Scientist: The surface the binder covers is a greasy patch built mostly from short helices, with a few strand and loop residues at its edges and some charged side chains among them. It belongs to a protein-L-isoaspartate O-methyltransferase family protein from Sphingomonas, and the binder is an antibody Fv.
Target sequence: MTVQTPIPDFAAARAAMVESQLRPQGVTDPAVLDAMGSVPREKFLPPRTRPLAYVDRAVLMGDGRFLPAPAVLGSLLTQMMP
Starting VH and VL: VH: QVQLVQSGAEVKKPGSSVKVSCKASGGTFILFNISWVRQAPGQGLEWMGSIFILIDYTNYAQKFQGRVTITADESTSTAYMELSSLRSEDTAVYYCARLYFSILAHWGQGTLVTVSS VL: DIQMTQSPSSVSASVGDRVTITCRASQGISIHLNWYQQKPGKAPKLLIYAADKLESGVPSRFSGSGSGTDFTLTISSLQPEDFATYYCQQNYNEYTFGQGTKVEIK

Predicted starting complex, target first:
Amino acid sequence: MTVQTPIPDFAAARAAMVESQLRPQGVTDPAVLDAMGSVPREKFLPPRTRPLAYVDRAVLMGDGRFLPAPAVLGSLLTQMMP
Amino acid sequence: QVQLVQSGAEVKKPGSSVKVSCKASGGTFILFNISWVRQAPGQGLEWMGSIFILIDYTNYAQKFQGRVTITADESTSTAYMELSSLRSEDTAVYYCARLYFSILAHWGQGTLVTVSS
Amino acid sequence: DIQMTQSPSSVSASVGDRVTITCRASQGISIHLNWYQQKPGKAPKLLIYAADKLESGVPSRFSGSGSGTDFTLTISSLQPEDFATYYCQQNYNEYTFGQGTKVEIK
Repeated sequence: MTVQTPIPDFAAARAAMVESQLRPQGVTDPAVLDAMGSVPREKFLPPRTRPLAYVDRAVLMGDGRFLPAPAVLGSLLTQMMP
Repeated sequence: QVQLVQSGAEVKKPGSSVKVSCKASGGTFILFNISWVRQAPGQGLEWMGSIFILIDYTNYAQKFQGRVTITADESTSTAYMELSSLRSEDTAVYYCARLYFSILAHWGQGTLVTVSS
Repeated sequence: DIQMTQSPSSVSASVGDRVTITCRASQGISIHLNWYQQKPGKAPKLLIYAADKLESGVPSRFSGSGSGTDFTLTISSLQPEDFATYYCQQNYNEYTFGQGTKVEIK
């Protein structure tokens, strides 16, 4: 007996992350915004922390490492751009 | 303007593998997210998987898990899709497409792969 | 796991007709629904994204509506270049296409 669990609206959260976290904090490079607006952060997280995928802070991954806060990652990617 | 140019048509025997290429231009390739979608003759579109190049992360459709491998080569700005253990039902046009804010916005011209004995 | 069901499978229409195509998702997908046009021998072309947003360069006779599970693509006045197959596609979780709707000249 398997009951289908509703999937959180991660697509909306990802779009909101671009507009509410990245742009206001100075992450404005179109290629960086596109990449971050497409990468499914929730797929990197275990079920327990998956709902936190798009909060503006680092989130514990299942292997003891942290997925960086969106604005931190966006700023790092911007600095790596030539 | 992003452009995706795919390798040419291929004819393959059952049981073999095929590797289709997708050369990208018009942007910063390492930041591209590339998906592969196929279409059997007279049939609909079927997503196979996506690669997020910077982080080397691939997400495969469950149907193709174990048979498909999606890779990218930064030095040539080229993505690849390899499908193994080919069967006649794998005859299809294979498209690469670039995600733009999670939307399949830019498509390659397609590559016909024919599997016959 | 999200299945997309299009209706009708095909439609015969005349130039100038209003054509309506529907798409139903097997679960709620909010507005994360896109529409594509595909002509024979060509790659799909994005028409509508986020349920109702018109892609740049797409004629204004195309429009989309809906949210949740039920979505509609409308061509207000069919033109000769609109004879094609149309696909809906969800991007709420991964990617799933509807089976397509072929629009033919009567």

Colleague: Residues count sequentially along each chain, not by an antibody scheme. Structures and outcomes here all come from a structure prediction model; no assay has measured any binding. At the start, VH Leu31 and Phe52 pack on the helices, VH Arg98 forms a salt bridge with target Asp34, and VL Glu94 forms one with target Lys43.

Scientist: In CDR-L3, take aspartate in place of Asn93 and aspartate in place of Glu94. Are these edits expected to be affinity-enhancing or affinity-reducing?

Colleague: Expected to be enhancing, so both enter the working design. Asn93 hydrogen-bonds to target Lys43 and packs on Ile7; Asp93 makes a salt bridge with Lys43 instead. Asp94 keeps the salt bridge Glu94 had. A second negative charge facing the lysine probably helps, though the edits aren't separated.

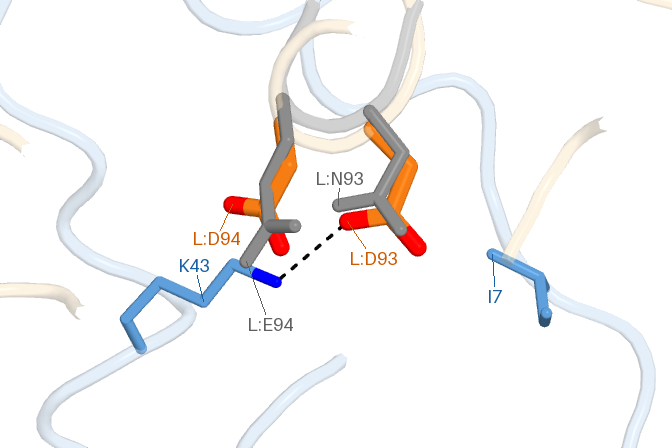
VL Asn93 and Glu94 (gray) and their aspartate replacements (orange), with target Ile7 and Lys43 in blue. The close-ups each come from a single predicted structure, whose polar contacts are dashed; the text counts only contacts that most of the models share.

Scientist: Still in CDR-L3, alanine in place of Tyr92 together with glutamine in place of Asp94. An upgrade?

Colleague: No, a predicted downgrade, and a large one; the working design stays. Tyr92's side chain hydrogen-bonds to the backbone of target Ile7 and packs on Asp9, while Asp94 holds Lys43. The model settles on no reliable arrangement for the variant. Alanine and glutamine can't replace that hydrogen bond and that charge, a likely reason, but the pair hides each edit's share.

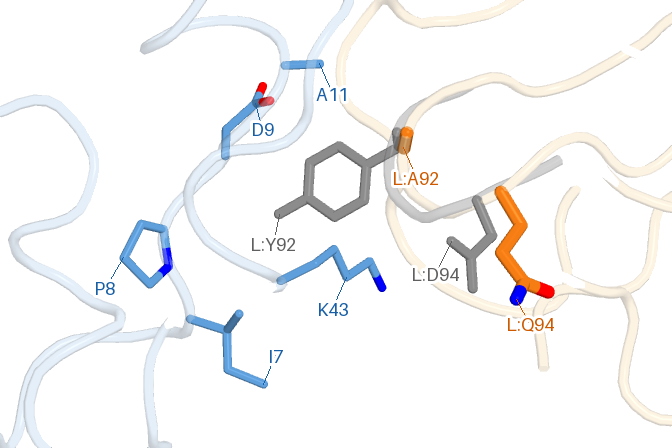
VL alanine in place of Tyr92 and glutamine in place of Asp94, near target Ile7, Pro8, Asp9, Ala11 and Lys43.

Scientist: On to CDR-H3, with leucine in place of Phe101. Is binding to the target tightened or loosened?

Colleague: Loosened, by the look of the prediction, so the edit is dropped. Phe101 packs on target Val18, Leu33 and Asp34, and its backbone hydrogen-bonds to Asp34 and Ser38. Leu101 keeps the backbone bonds but loses the packing, which probably costs this version of the design.

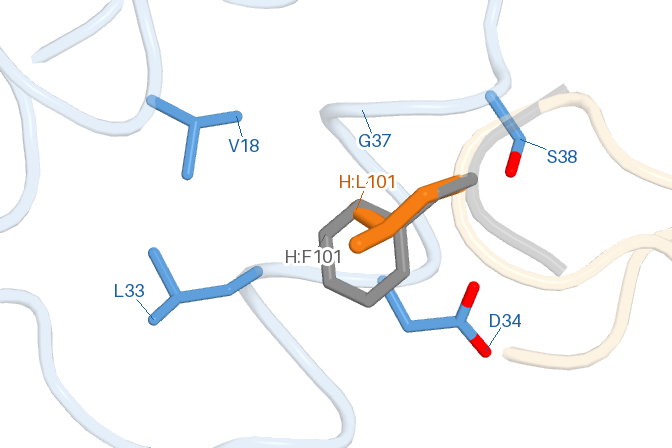
VH leucine in place of Phe101, with target Val18, Leu33, Asp34, Gly37 and Ser38.

Scientist: How would you characterise the impact of tryptophan in place of Tyr57, in CDR-H2, on the bound state?

Colleague: It is predicted to be essentially unaltered, and the working design keeps tyrosine. Tyr57 packs on target Lys43 and Phe44. Trp57 does too and adds Pro40, but VH Asn33 loses its packing on Ser38. Gain and loss may simply cancel.

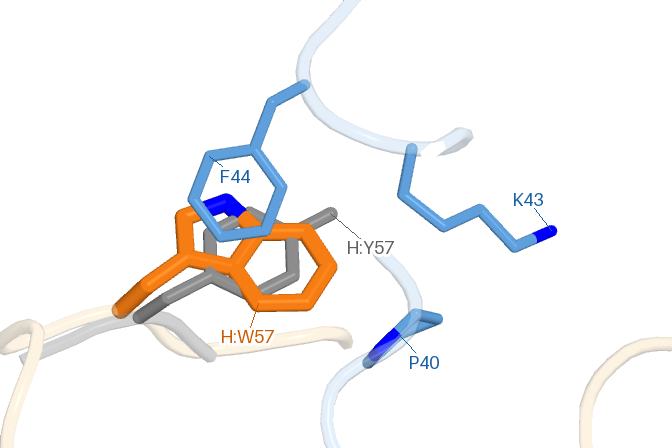
VH tryptophan in place of Tyr57, beside target Pro40, Lys43 and Phe44.

Scientist: Tryptophan in place of Leu31, in CDR-H1, with lysine in place of Ser102, in CDR-H3: affinity-enhancing or affinity-reducing?

Colleague: Expected to be strongly reducing; neither edit is kept. Leu31 packs on target Ala31, Val32, Ala35 and Met81. Ser102 hydrogen-bonds through its side chain to Arg14 and the backbone of Gly37, and through its own backbone to Ser38. The variant's pose is too uncertain to read. Lysine would bring positive charge towards Arg14, one plausible problem, but the edits can't be told apart.

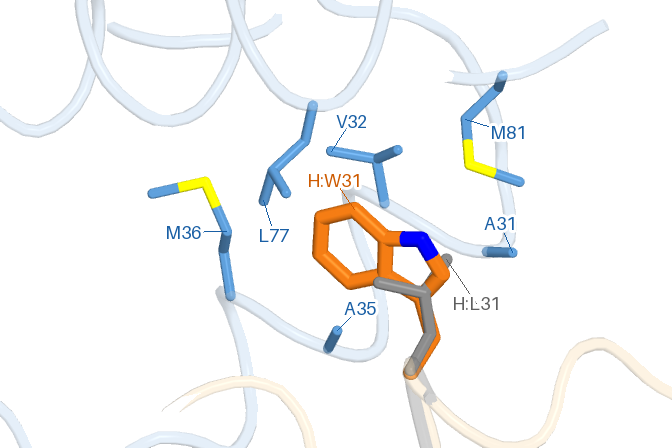
VH tryptophan in place of Leu31, laid onto the earlier design's pose, with target Ala31, Val32, Ala35, Met36, Leu77 and Met81.

Scientist: Is methionine in place of Phe52, in CDR-H2, an upgrade?

Colleague: No, a marked downgrade by prediction, and phenylalanine stays. Phe52 packs on target Ser38, Val39 and Pro40, and with Met52 the model no longer places the binder with confidence. Methionine is greasy too, so the loss of the flat aromatic ring is the likelier cause.

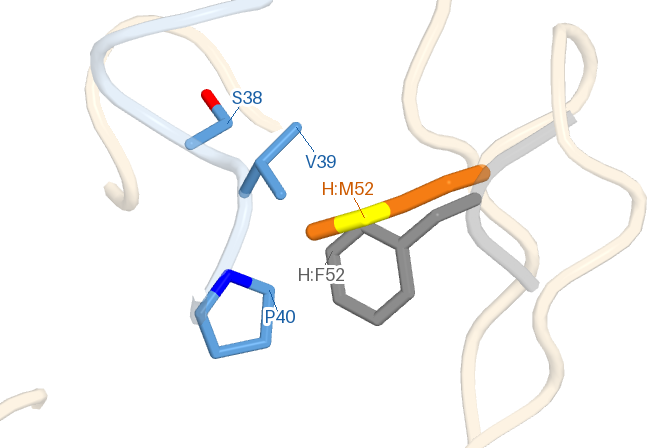
VH methionine in place of Phe52, near target Ser38, Val39 and Pro40.

Scientist: Back at CDR-H3, isoleucine in place of Phe101. Tightened or loosened?

Colleague: Loosened, and heavily, according to the model; the working design is unchanged. The phenylalanine's packing on Val18, Leu33 and Asp34 is again what's at stake, but no dependable pose emerges for Ile101. The contacts don't say why it fares worse than leucine did.

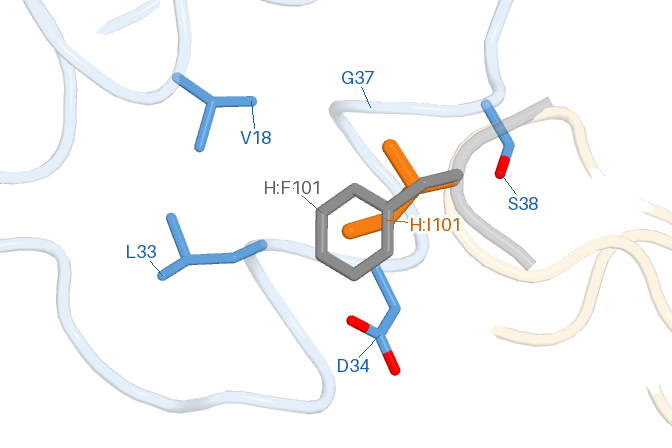
VH isoleucine in place of Phe101, with target Val18, Leu33, Asp34, Gly37 and Ser38.

Scientist: What about serine in place of VH Asn59, in CDR-H2, combined with glutamate in place of VL Tyr92? How does the bound state respond?

Colleague: It is predicted to be destabilised, so neither edit is adopted. Residue 59 only grazes target Lys43, as asparagine or as serine. Glu92 gives up tyrosine's hydrogen bond to the Ile7 backbone and sits near Asp9, where two negative charges probably repel. VH Ser102 also loses its hydrogen bond to Arg14.

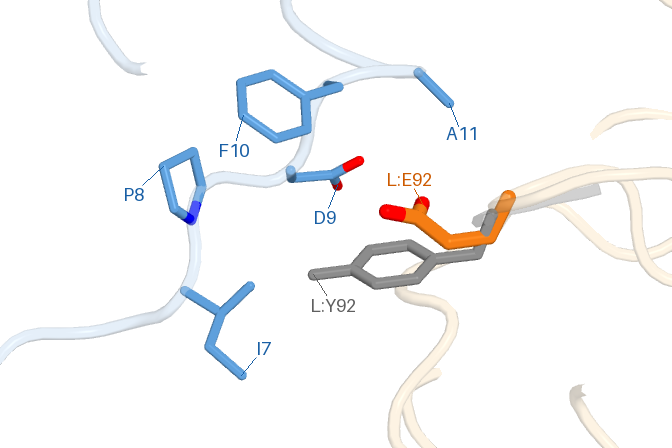
VL glutamate in place of Tyr92, around target Ile7, Pro8, Asp9, Phe10 and Ala11.

Scientist: Leucine in place of VH Ser102, plus glutamate in place of VL His32, in CDR-L1. Enhancing or reducing?

Colleague: Expected to be reducing, by a wide margin, and the working design stands. Ser102 has its hydrogen bonds to Arg14, Gly37 and Ser38; His32 hydrogen-bonds to target Asp9 and packs on Ala11 and Ala12. The variant yields no pose worth interpreting. Glutamate facing Asp9 would set like charges together, which may contribute, but the leucine can't be cleared.

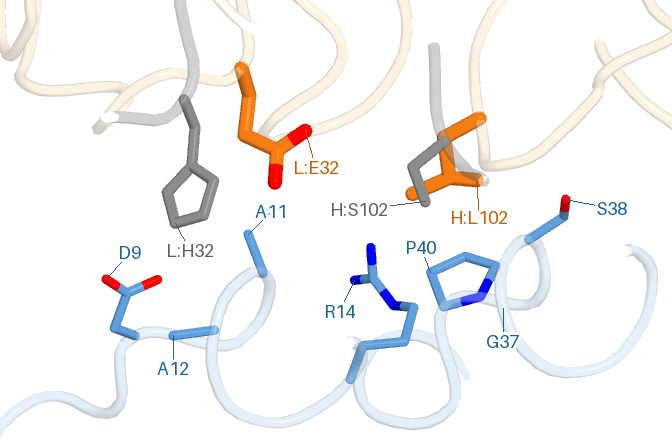
VH leucine in place of Ser102 and VL glutamate in place of His32, with target Asp9, Ala11, Ala12, Arg14, Gly37, Ser38 and Pro40.

Scientist: Isoleucine in place of VH Leu54, in CDR-H2, and proline in place of VL Tyr92. An upgrade?

Colleague: No, a steep predicted downgrade, and both edits are discarded. Leu54 packs on target Leu77, and Tyr92 still serves Ile7 and Asp9. The new contacts can't be trusted. Proline has no side-chain group to hydrogen-bond to the Ile7 backbone, a probable factor, though isoleucine may share the blame.

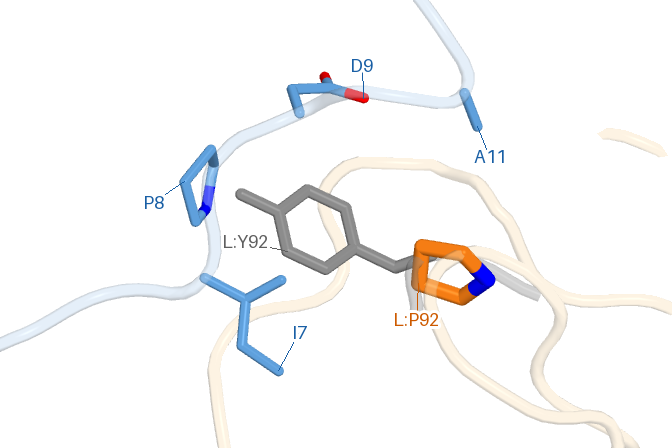
VL proline in place of Tyr92, beside target Ile7, Pro8, Asp9 and Ala11.

Scientist: Now glutamine in place of VL Asp94, on its own. Does binding tighten or loosen?

Colleague: It loosens greatly, by the model's reckoning, so aspartate remains. Asp94 makes a salt bridge with target Lys43; neutral glutamine can't, and the predicted pose becomes unreliable. Losing that charge is the likely reason, even with Asp93 still present.

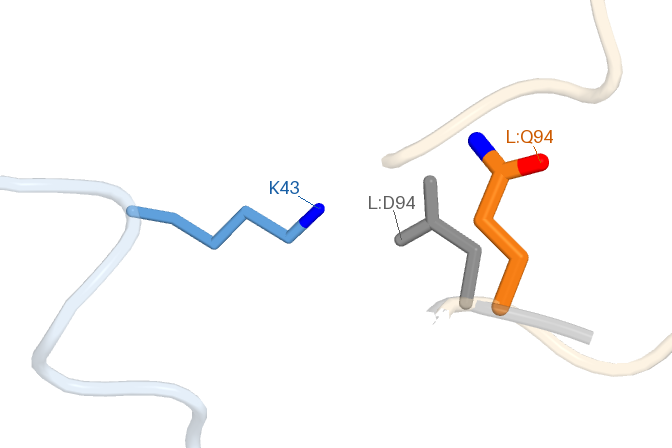
VL glutamine in place of Asp94, with target Lys43.

Scientist: In CDR-H3, arginine in place of Tyr100 and alanine in place of Ser102. What is the impact on the bound state?

Colleague: It is predicted to be stabilised, and both edits join the working design. Yet the contacts look thinner: Tyr100 packs on target Asp34, while Arg100 just brushes Asp34 and Ser38. Ala102 keeps only the backbone hydrogen bond to Ser38, and VL His32 loses Ala12. Arginine's positive charge near Asp34 may help, but the contacts don't really explain the gain.

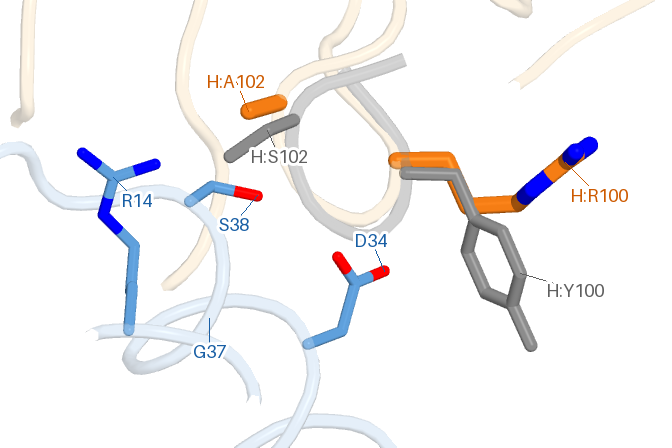
VH arginine in place of Tyr100 and alanine in place of Ser102, near target Arg14, Asp34, Gly37 and Ser38.

Scientist: From there, leucine in place of VL His32 and asparagine in place of VL Tyr92. Which way is affinity expected to go?

Colleague: Down, so the working design holds. Leu32 still packs on target Ala11 but lacks histidine's hydrogen bond to Asp9. Tyr92 now hydrogen-bonds to the backbones of Ile7, Pro8 and Asp9; Asn92 merely skims Asp9 and Ala11. Fewer polar contacts probably account for the drop, with the shares unknown.

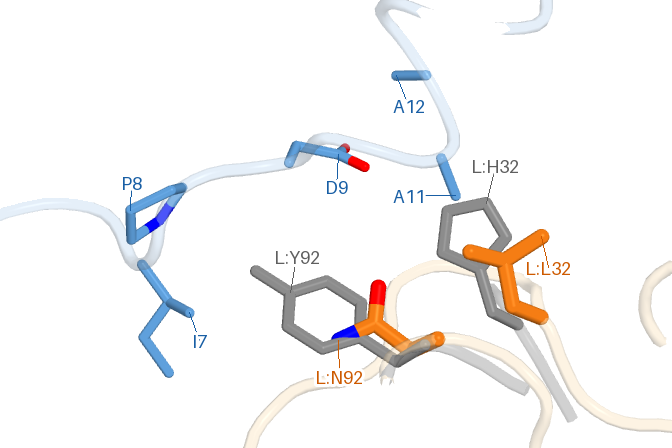
VL leucine in place of His32 and asparagine in place of Tyr92, with target Ile7, Pro8, Asp9, Ala11 and Ala12.

Scientist: Phenylalanine in place of VH Leu31, alongside tyrosine in place of VL His32. An upgrade?

Colleague: No, a severe downgrade in the prediction; neither is carried forward. Phe31 packs on the same residues as leucine: target Ala31, Val32, Ala35, Leu77 and Met81. Tyr32 trades the Asp9 hydrogen bond for ones to the backbones of Ala11 and Ala12, and Tyr92 loses its bond to Ile7. Those changes seem too small to explain so large a fall.

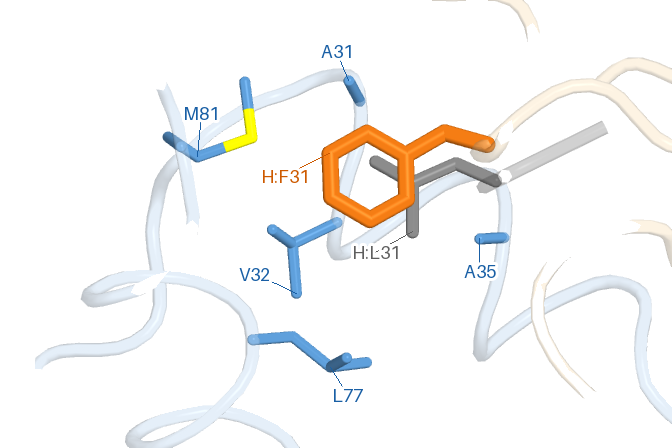
VH phenylalanine in place of Leu31, against target Ala31, Val32, Ala35, Leu77 and Met81.

Scientist: Return to CDR-H2, with leucine in place of Tyr57. Tightened or loosened?

Colleague: Tightened, and by a large step, as modelled; Leu57 enters the working design. Tyr57 packs on target Lys43 and Phe44, whereas Leu57 packs on Phe44 and Met61. Its neighbours gain as well: Phe52 reaches Phe44, Leu54 reaches Val39 and Ile55 reaches Leu67. A compact, nonpolar side chain probably suits this greasy pocket better.

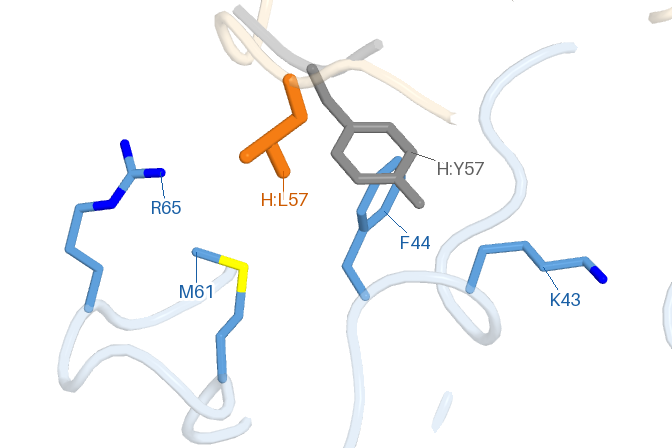
VH leucine in place of Tyr57, with target Lys43, Phe44, Met61 and Arg65.

Scientist: With that in place, asparagine in place of VH Phe101. How is the bound state affected?

Colleague: It is predicted to be much as before, so phenylalanine stays. Asn101 loses the packing on target Leu33, Asp34 and Gly37 but keeps backbone hydrogen bonds to Asp34 and Ser38. Arg100 now packs on Asp34, while Arg98 loses its salt bridge there. The preserved backbone bonds may be what limits the damage.

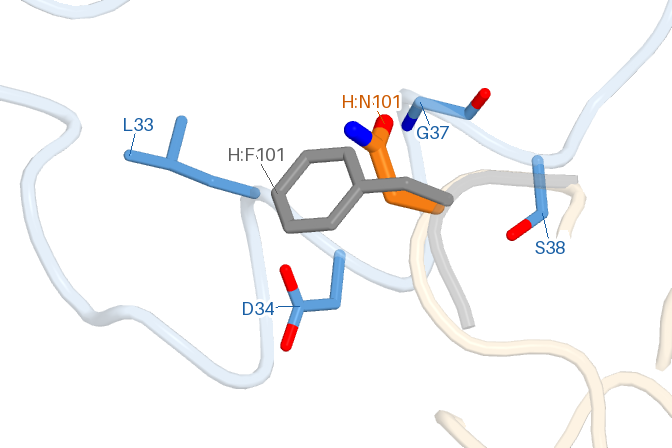
VH asparagine in place of Phe101, near target Leu33, Asp34, Gly37 and Ser38.

Scientist: And phenylalanine in place of VH Leu57: enhancing or reducing?

Colleague: Expected to be reducing, very much so, and leucine is retained. Phe57 packs on target Lys43 and Phe44 but gives up Met61. Phe52, Leu54 and Ile55 lose their contacts with Phe44, Val39 and Leu67 respectively. The ring is probably too bulky to let the loop settle as it does around leucine.

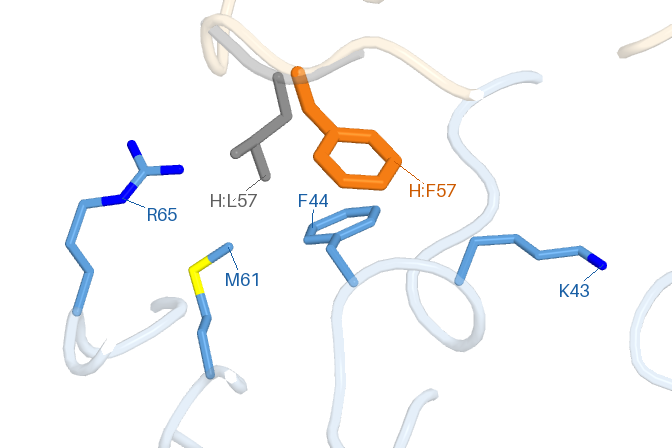
VH phenylalanine in place of Leu57, with target Lys43, Phe44, Met61 and Arg65.

Scientist: Tyrosine in place of VH Leu31, with valine in place of VH Ile55. Is that an upgrade?

Colleague: No, a far weaker binder is predicted, and the working design is untouched. Tyr31 keeps all of leucine's packing and adds a hydrogen bond to the backbone of target Leu77. Val55 leaves Leu67 for Val39 and Leu73. On contacts alone this looks harmless, so the result goes unexplained.

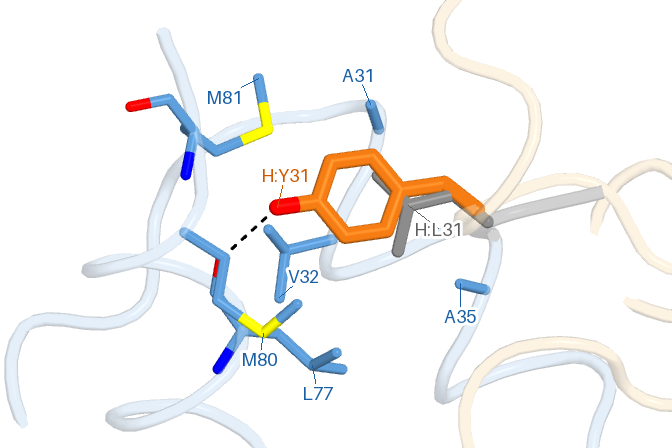
VH tyrosine in place of Leu31, against target Ala31, Val32, Ala35, Leu77, Met80 and Met81.

Scientist: So which design finishes best?

Colleague: The one carrying VL Asp93 and Asp94 with VH Leu57, Arg100 and Ala102, predicted to bind far better than the start.
Final VH and VL: VH: QVQLVQSGAEVKKPGSSVKVSCKASGGTFILFNISWVRQAPGQGLEWMGSIFILIDLTNYAQKFQGRVTITADESTSTAYMELSSLRSEDTAVYYCARLRFAILAHWGQGTLVTVSS VL: DIQMTQSPSSVSASVGDRVTITCRASQGISIHLNWYQQKPGKAPKLLIYAADKLESGVPSRFSGSGSGTDFTLTISSLQPEDFATYYCQQNYDDYTFGQGTKVEIK

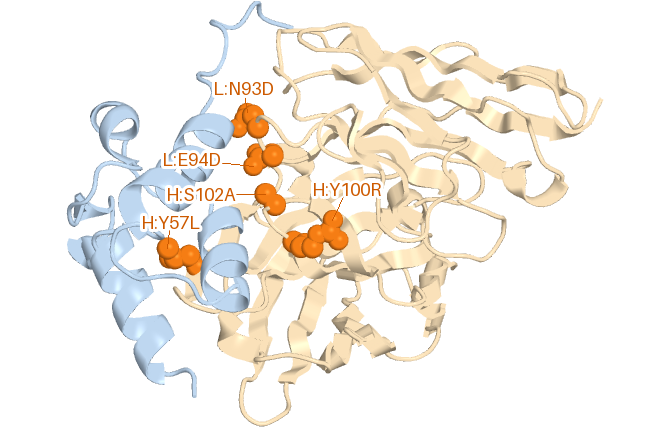
The whole final complex, with the target in pale blue, the binder in pale orange and the side chains that differ from the start as orange spheres.

Scientist: What does this target want from a binder, then?

Colleague: The predictions favor acid at VL 93 and 94 to hold target Lys43; neutral glutamine at 94 fails even alone. In CDR-H2 they favor aromatic Phe52 and a compact, greasy Leu57 against Val39, Pro40, Phe44 and Met61. Avoid aromatics at 57, since none tried there matches leucine.

VH Leu31 is best left on its patch of Ala31, Val32, Ala35, Leu77 and Met81: every aromatic tried there does far worse, though always with a second edit. VL Tyr92 and His32 look worth keeping for their hydrogen bonds around Ile7 and Asp9, with the same caveat; avoid adding acid beside Asp9.

In CDR-H3, keep the backbone hydrogen bonds to Asp34 and Ser38. Phe101 is the safe choice, as leucine and isoleucine weaken the earlier design, while asparagine is tolerated in the later one. Arg98, never varied, pairs with Asp34. Arg100 and Ala102 are favored only as a pair.